Substitutions in a minibinder against adenosylcobinamide kinase

The target was adenosylcobinamide kinase from Bacillota.

Target sequence: MILIVGGTFQGKKAFAEKLLNEKREDFTDGTSCAFSDIYHAKVLFHFHEYIRRMLEQEMSVQDLAEQLWMRNPDLVLISNELGYGVVPMDVFDRNYRETTGRVCTEIASEADAVYRVVCGIGTKIK

Starting binder sequence: GISEEERAAFYKTAEAYRLALQDHLQNGGKEEDIAYLKKMNAAIEEAKSSPEQMKKLLEEFKENN

A model of the two together, with the target as the first chain:
């Protein structure tokens, strides 16, 4: 698996197209896809929104990283880094921020590569 | 026009590009990255002249994210 992270509007999807030589039209949108789509996707963007949707549906994310490893080991994930900026006051948003961070950390620990994108420029950080 | 939320997002992104250019210049960034960041900062400064240009550039940021 490959993980691509960065802040909002940092150009993560454009970086992924260049890195992978894939077209963004073929990427799976984590905001709207079926939950099962992640297990067949080549590239899923908005992974943080996919996790948010799981939490809104009271689904467990405890085994998500392991399930991705077992069922779709070649997946490329694109996610916002949720840990920089103002701490949310809402309990759900705090849990969402913490949970997304933990899941992404678990994925990063076993990923083949991790990239951070800042202002259109990707840096390999693993 | 441009909404207040869109304007705030534009200026937040603009600040990120300004700081990125500063960092690359101060810390010896790659020549091609510096050229790209200079081009983007110039486009951002030009877009500040009208709400329509700000919104157009913001849509490009969204499409690339």
């Amino acid at each position: 698996m490959i993980l691509i992270v960065g802040g909002t509007f940092q150009g993560k999807k454009a970086f992924a197209e260049k890195l992978l030589n894939e077209k963004r039209e073929d990427f799976t949108d984590g905001t709207s896809c079926a939950f099962s789509d992640i297990y067949h996707a080549k590239v899923l963007f908005h992974f943080h929104e996919y996790i948010r949707r799981m939490l809104e549906q009271e689904m467990s994310v405890q085994d998500l990283a392991e399930q991705l490893w077992m069922r779709n080991p070649d997946l490329v994930l694109i996610s916002n880094e949720l840990g920089y900026g103002v701490v949310p006051m809402d309990v759900f948003d705090r849990n969402y921020r913490e949970t997304t961070g933990r899941v992404c950390t678990e994925i990063a620990s076993e990923a083949d590569a991790v990239y951070r994108v800042v202002c259109g420029i990707g840096t390999k950080i693993k | 026009g441009i909404s207040e939320e869109e304007r705030a997002a534009f200026y937040k992104t603009a600040e990120a590009y300004r700081l990125a250019l500063q960092d690359h210049l101060q810390n010896g960034g790659k020549e091609e990255d510096i050229a790209y960041l200079k081009k983007m900062n110039a486009a951002i400064e030009e877009a500040k002249s009208s709400p329509e240009q700000m919104k157009k550039l913001l849509e490009e940021f969204k499409e690339n994210n």

All structures and binding outcomes described here were predicted by computation, and none was measured in an experiment.

1. In the Y36R/E63L variant, predicted recognition of the target was poorer than in the starting design. Binder Y36, in helix 2, had rested against target I121, while the backbone of binder E63, in helix 3, had hydrogen-bonded to target R24. The variant could not be placed reliably on the target, so its contacts were unknown. Putting a charge beside a hydrophobic isoleucine may have been costly, as may removing an acid near an arginine. Neither substitution was kept.

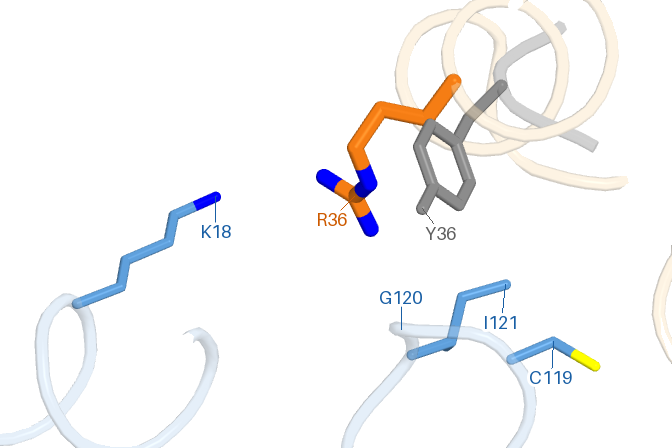
Binder Y36R is shown with target K18, C119, G120 and I121, with the old side chain in gray, the new one in orange and target residues in blue. These views use one predicted model apiece and draw its polar contacts as dashes; the text counts only contacts that most of the models share.

2. The binder with N64Q was predicted to underperform the starting design. Binder N64, at the end of helix 3, had made backbone hydrogen bonds to the backbone of target K12, K13 and A14, along with close contact with A14 and a hydrogen bond to target R24. Glutamine offers the same amide one carbon farther out, yet no dependable binding arrangement emerged. This suggested a site sensitive to side-chain length, and N64 was retained.

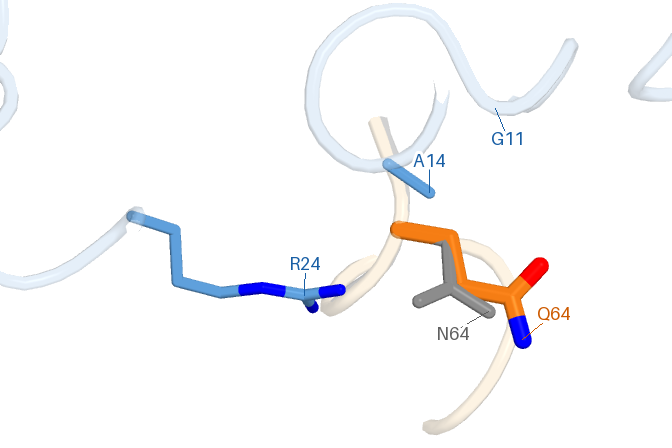
Binder N64Q is shown with target G11, A14 and R24.

3. The E63Y variant bound about as tightly as the starting design in the predictions. The tyrosine, in binder helix 3, preserved the backbone hydrogen bond to target R24, lay against that arginine and added a hydrogen bond to target E25. A backbone bond can survive a change of side chain, as this one did. The added contacts may simply have offset the loss of a negative charge near the arginine, and the substitution was not adopted.

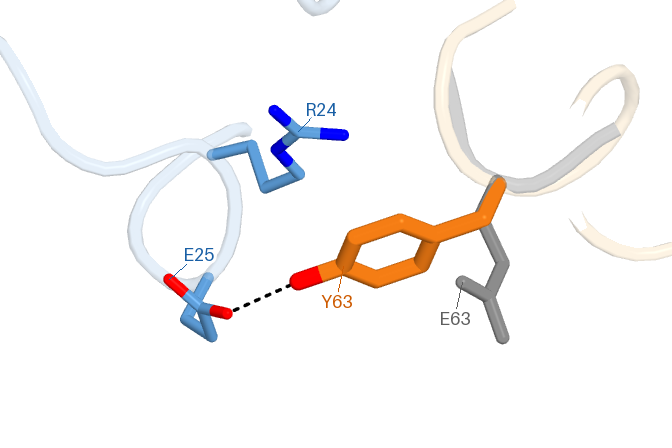
Binder E63Y appears beside target R24 and E25.

4. The A16V/N64M change hurt predicted binding relative to the starting design. Binder A16, in helix 1, had only grazed target Q10 and C119, whereas binder N64 had engaged target K12, K13, A14 and R24. The modelled complex was too uncertain to show what replaced those contacts. Methionine is longer than asparagine and lacks its amide, which could explain the loss, although the valine may also have contributed. Both were dropped.

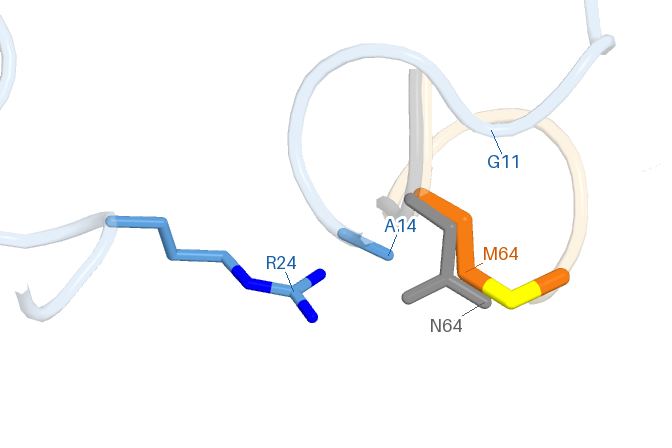
Binder N64M is drawn with target G11, A14 and R24.

5. The N65D variant was predicted to be a greatly improved binder over the starting design. Binder N65, the last residue of the chain, had touched target F9 and hydrogen-bonded to target K12 and to the backbone of F9 and Q10. Aspartate kept the F9 contact, extended the backbone bonding to target G11 and K12, and formed a salt bridge with K12. A loop of backbone NH groups next to a lysine is a classic site for an anion, which probably explains why adding a charge with little change of shape did so much. This variant became the best design so far.

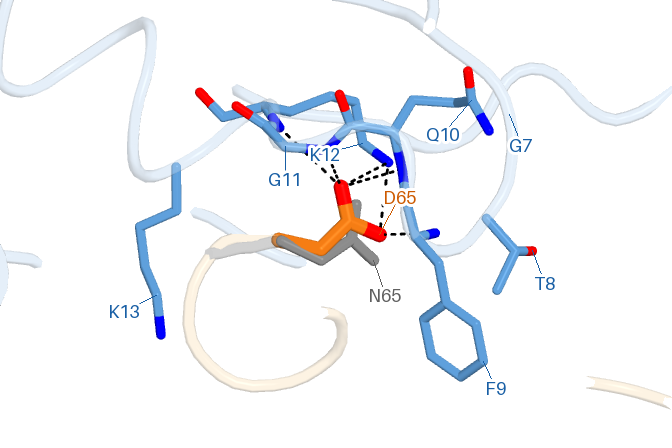
Binder N65D is shown with the target segment from G7 to K13.

6. Y17V was expected to leave the binder holding the target far less tightly than the best design so far. Binder Y17, in helix 1, had leaned on target C119, and with valine there the binder found no trustworthy placement. A short, branched side chain may have failed to reach the surface covered by the ring, and valine is also a relatively poor helix former. Y17 stayed.

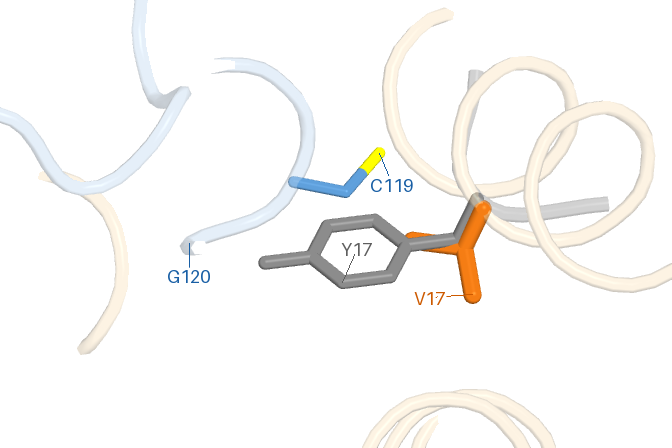
Binder Y17V appears with target C119 and G120.

7. In the K62V/N64V variant, computed recognition of the target was far poorer than in the best design so far. Both positions lie in binder helix 3, where K62 had lain along target F9 and N64 had bonded to target R24 and the backbone of K12 to A14. No reliable complex was obtained. Valine has neither the reach of lysine nor the amide of asparagine, and a pair of valines might also have loosened the end of the helix. The variant was discarded.

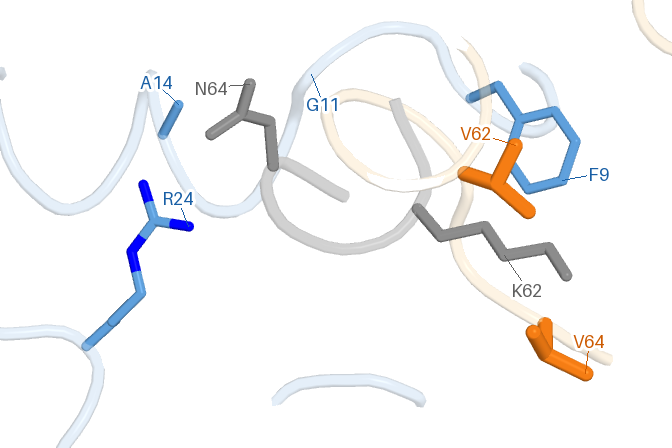
Binder K62V/N64V is laid onto the earlier design's pose, with target F9, G11, A14 and R24.

8. The binder with A8K matched the best design so far in predicted binding. Position 8, in binder helix 1, made no lasting contact with the target as either alanine or lysine. The new positive charge presumably had no partner within reach, and it was not carried forward.

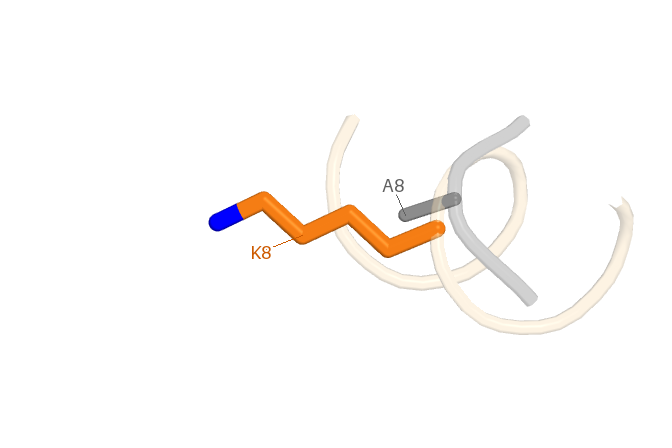
Binder A8K is shown with no target residue close enough to be drawn.

9. The H24Y variant was modelled as binding about as tightly as the best design so far. Binder H24, in helix 1, had just brushed target I121, and the larger tyrosine ring settled against it more fully. An aromatic ring is a reasonable partner for isoleucine, but the fuller contact brought no clear benefit, perhaps because binder D33 and L37 already met that residue. H24 was retained.

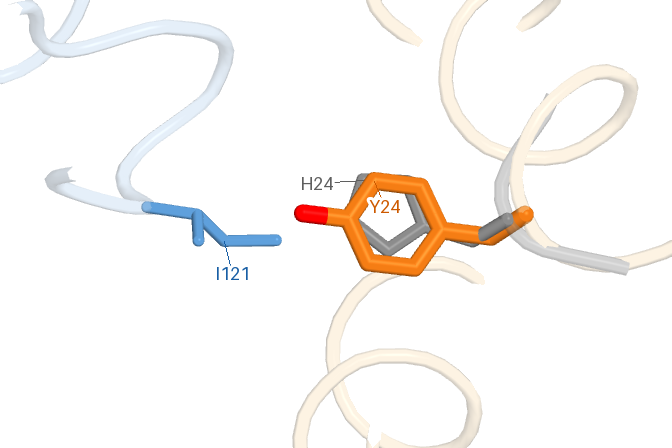
Binder H24Y is drawn beside target I121.

10. The Y36V/N64D change badly hurt predicted binding compared with the best design so far. Binder Y36 had only skimmed target C119, G120 and I121 in that design, and valine lost steady contact altogether, while binder H24 gained contact with I121. Binder D64 kept the backbone bonds to target K12, K13 and A14, still touched A14, and now formed a salt bridge with target R24. These contacts did not readily explain so large a loss. A second carboxylate next to binder D65 may have been unfavorable, or the tyrosine may have supported the binder's own fold. Neither substitution was kept.

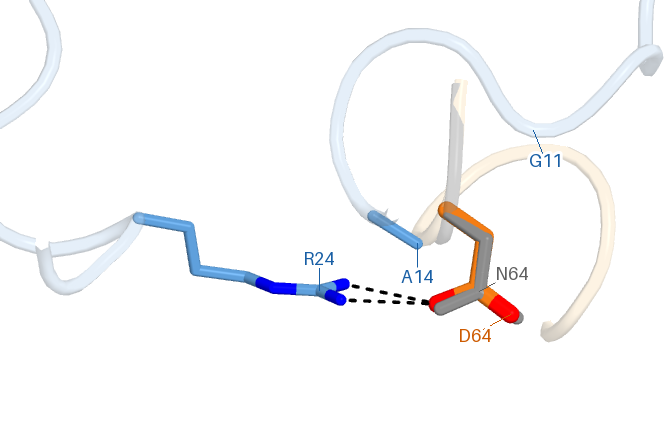
Binder N64D is shown with target G11, A14 and R24.

11. For the D33N/A43E variant, the computed verdict was an improved binder relative to the best design so far. Both positions lie in binder helix 2. Residue 33 sat against target I121 before and after, and residue 43 had no persistent target contact in either form, so the contacts gave no explanation. A neutral amide may be easier than a carboxylate to hold against a hydrophobic side chain, but the effects of the two substitutions were not separated. Both were carried forward with N65D.

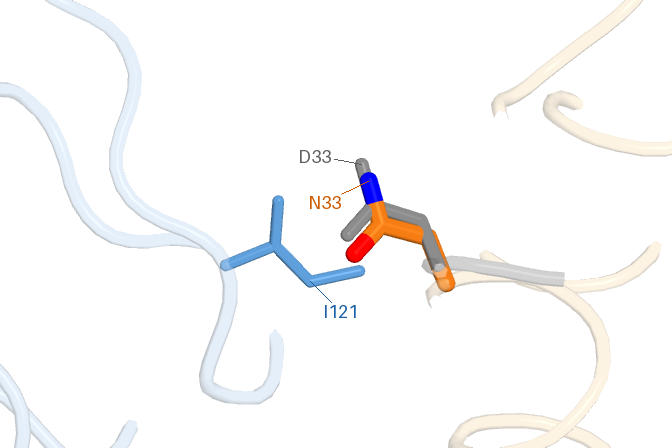
Binder D33N appears next to target I121.

12. A16D was predicted to leave the binder gripping the target more tightly than the best design so far. The alanine, in binder helix 1, had made only glancing contact with target Q10 and C119, whereas aspartate formed a hydrogen bond to Q10. A carboxylate is a good hydrogen-bond acceptor, and the gain probably came from giving a nearby polar target residue a partner that a methyl group could not supply. A16D joined the best design so far.

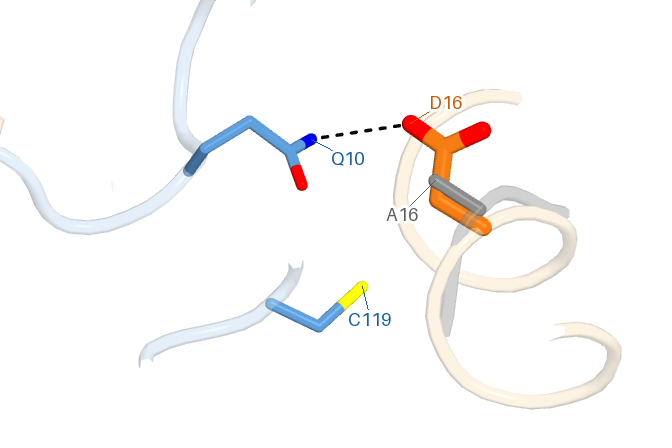
Binder A16D is shown with target Q10 and C119.

13. In the L37F/D65S variant, predicted recognition of the target was much poorer than in the best design so far. In binder helix 2, F37 reached target C119 as well as the I121 that leucine had touched. Binder Y36 gained contact with I121 and a hydrogen bond to the C119 backbone, while binder N33 lost its hold on I121. At the binder's tip, S65 still touched target F9 and bonded to its backbone, but the bonds to the backbone of Q10, G11 and K12 disappeared, and the K12 salt bridge became a hydrogen bond. Losing the side-chain carboxylate was the likelier cause, given the earlier N65D result, though L37F was not tested alone. Both were rejected.

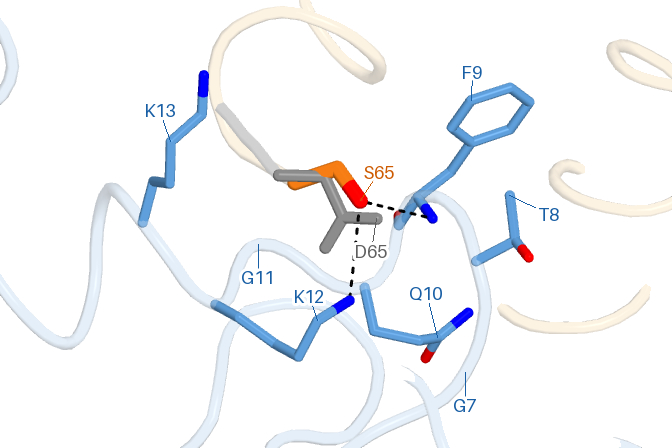
Binder D65S is drawn with target residues G7 through K13.

14. The binder with F61N/N64F fell far short of the best design so far in predicted binding. In binder helix 3, F61 had pressed against target F9, and N64 had hydrogen-bonded to target R24 and the backbone of K12 to A14. The variant's position on the target could not be established. Exchanging the residue types removed a ring from an aromatic contact and put a bulky one at a polar site, and either could have done the damage. The pair was set aside.

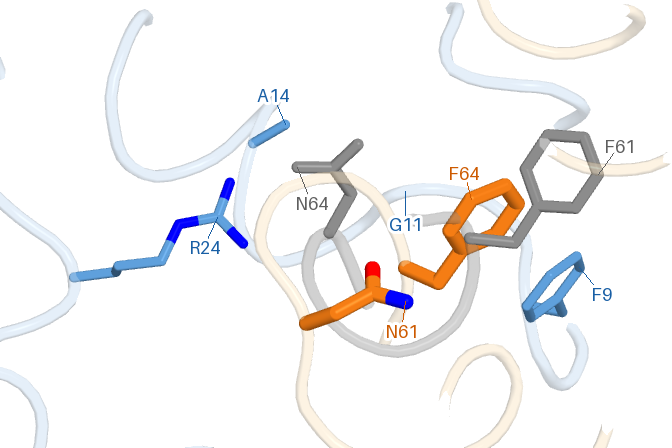
Binder F61N/N64F is shown with target F9, G11, A14 and R24.

15. The L58F variant was computed to bind about as tightly as the best design so far. Leucine and phenylalanine, in binder helix 3, each nestled against target F9. Hydrophobic contact seemed sufficient here, with no evident reward for an aromatic ring, and L58 remained.

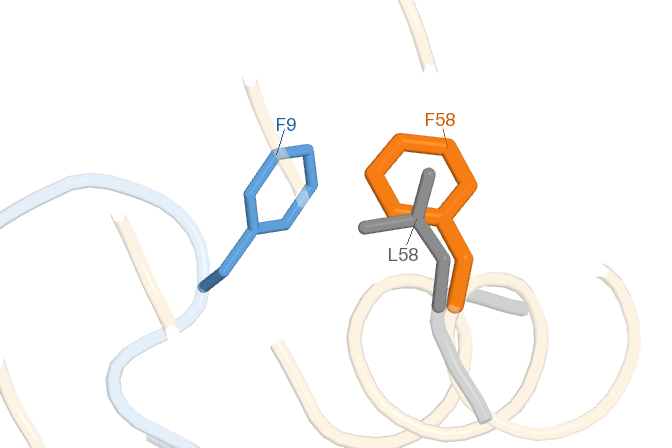
Binder L58F appears beside target F9.

16. The K12Q/E43A change was neutral for predicted binding against the best design so far. Neither binder position, 12 in helix 1 or 43 in helix 2, touched the target consistently before or after. Elsewhere, binder T13 gained contact with target F9, and binder E63 formed a salt bridge with target R24. Restoring A43 without evident cost hinted that D33N had driven the gain in variant 11, although K12Q could have masked a loss. The variant was not adopted.

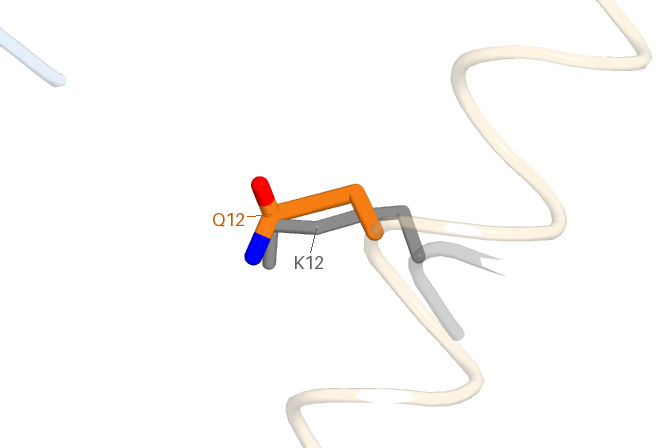
Binder K12Q is shown with no target residue near enough to appear.

17. The T13V/Y17W variant was predicted to be an impaired binder compared with the best design so far. In binder helix 1, V13 made fuller contact with target F9 than threonine had, and W17 met target C119 as tyrosine had. Binder Y36 also gained contact with target G120, and the backbone of binder E63 bonded to target K13. The added contacts did not account for the decline. Tryptophan may have been too bulky, or the threonine hydroxyl may have been useful. Neither substitution was kept.

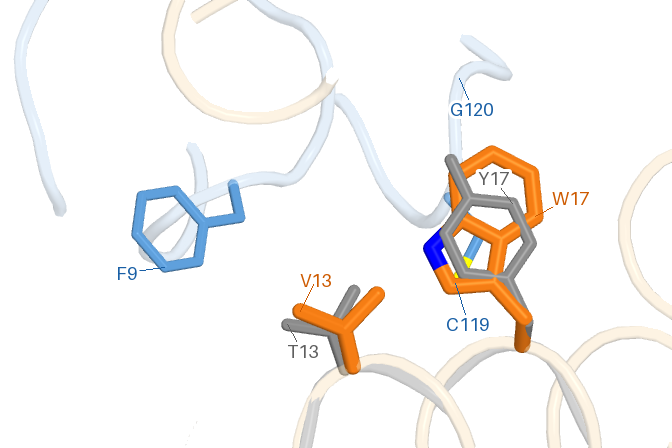
Binder T13V/Y17W is drawn with target F9, C119 and G120.

The best design overall was variant 12, which carried A16D/D33N/A43E/N65D. It was predicted to bind far better than the starting design, and its interface was modelled with confidence.

Final binder sequence: GISEEERAAFYKTAEDYRLALQDHLQNGGKEENIAYLKKMNAEIEEAKSSPEQMKKLLEEFKEND

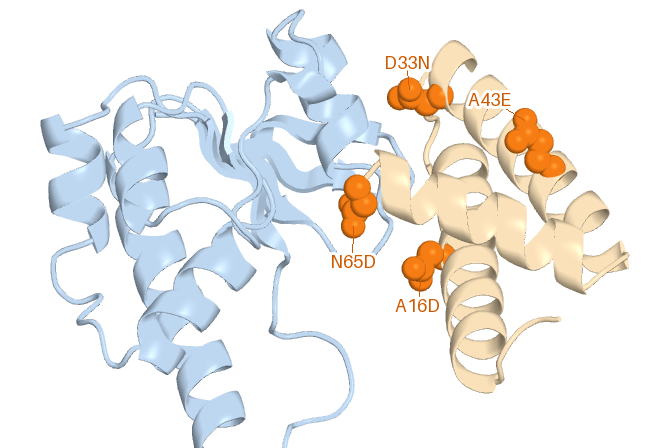
The whole final complex is shown with the target in pale blue, the binder in pale orange and the A16D/D33N/A43E/N65D side chains as orange spheres.

Above all, the predictions favored a short acidic side chain at binder position 65, where aspartate bonded to the backbone of target F9 to K12 and paired with the lysine's charge. Next to it they favored asparagine at binder position 64, engaging target K12 to A14 and R24. Every variant that replaced this asparagine fared worse, though only N64Q tested the position alone. Aspartate at binder position 16 supplied a useful hydrogen bond to target Q10.

The rest of the modelled interface was largely nonpolar contact. Target F9 was covered by binder F61, K62 and a hydrophobic residue at 58, either leucine or phenylalanine. Target C119 was met by binder Y17 and the small A20, and target I121 by binder L37 and N33, with a tentative preference for a neutral residue at 33. Binder position 63 bonded to target R24 through its backbone and accepted glutamate or tyrosine.

The predictions argued against giving up the side-chain charge at binder position 65, lengthening the side chain at 64 or shrinking Y17 to valine. They also gave little reason to enlarge side chains merely to add contact, since none of the variants that introduced an aromatic residue improved computed binding.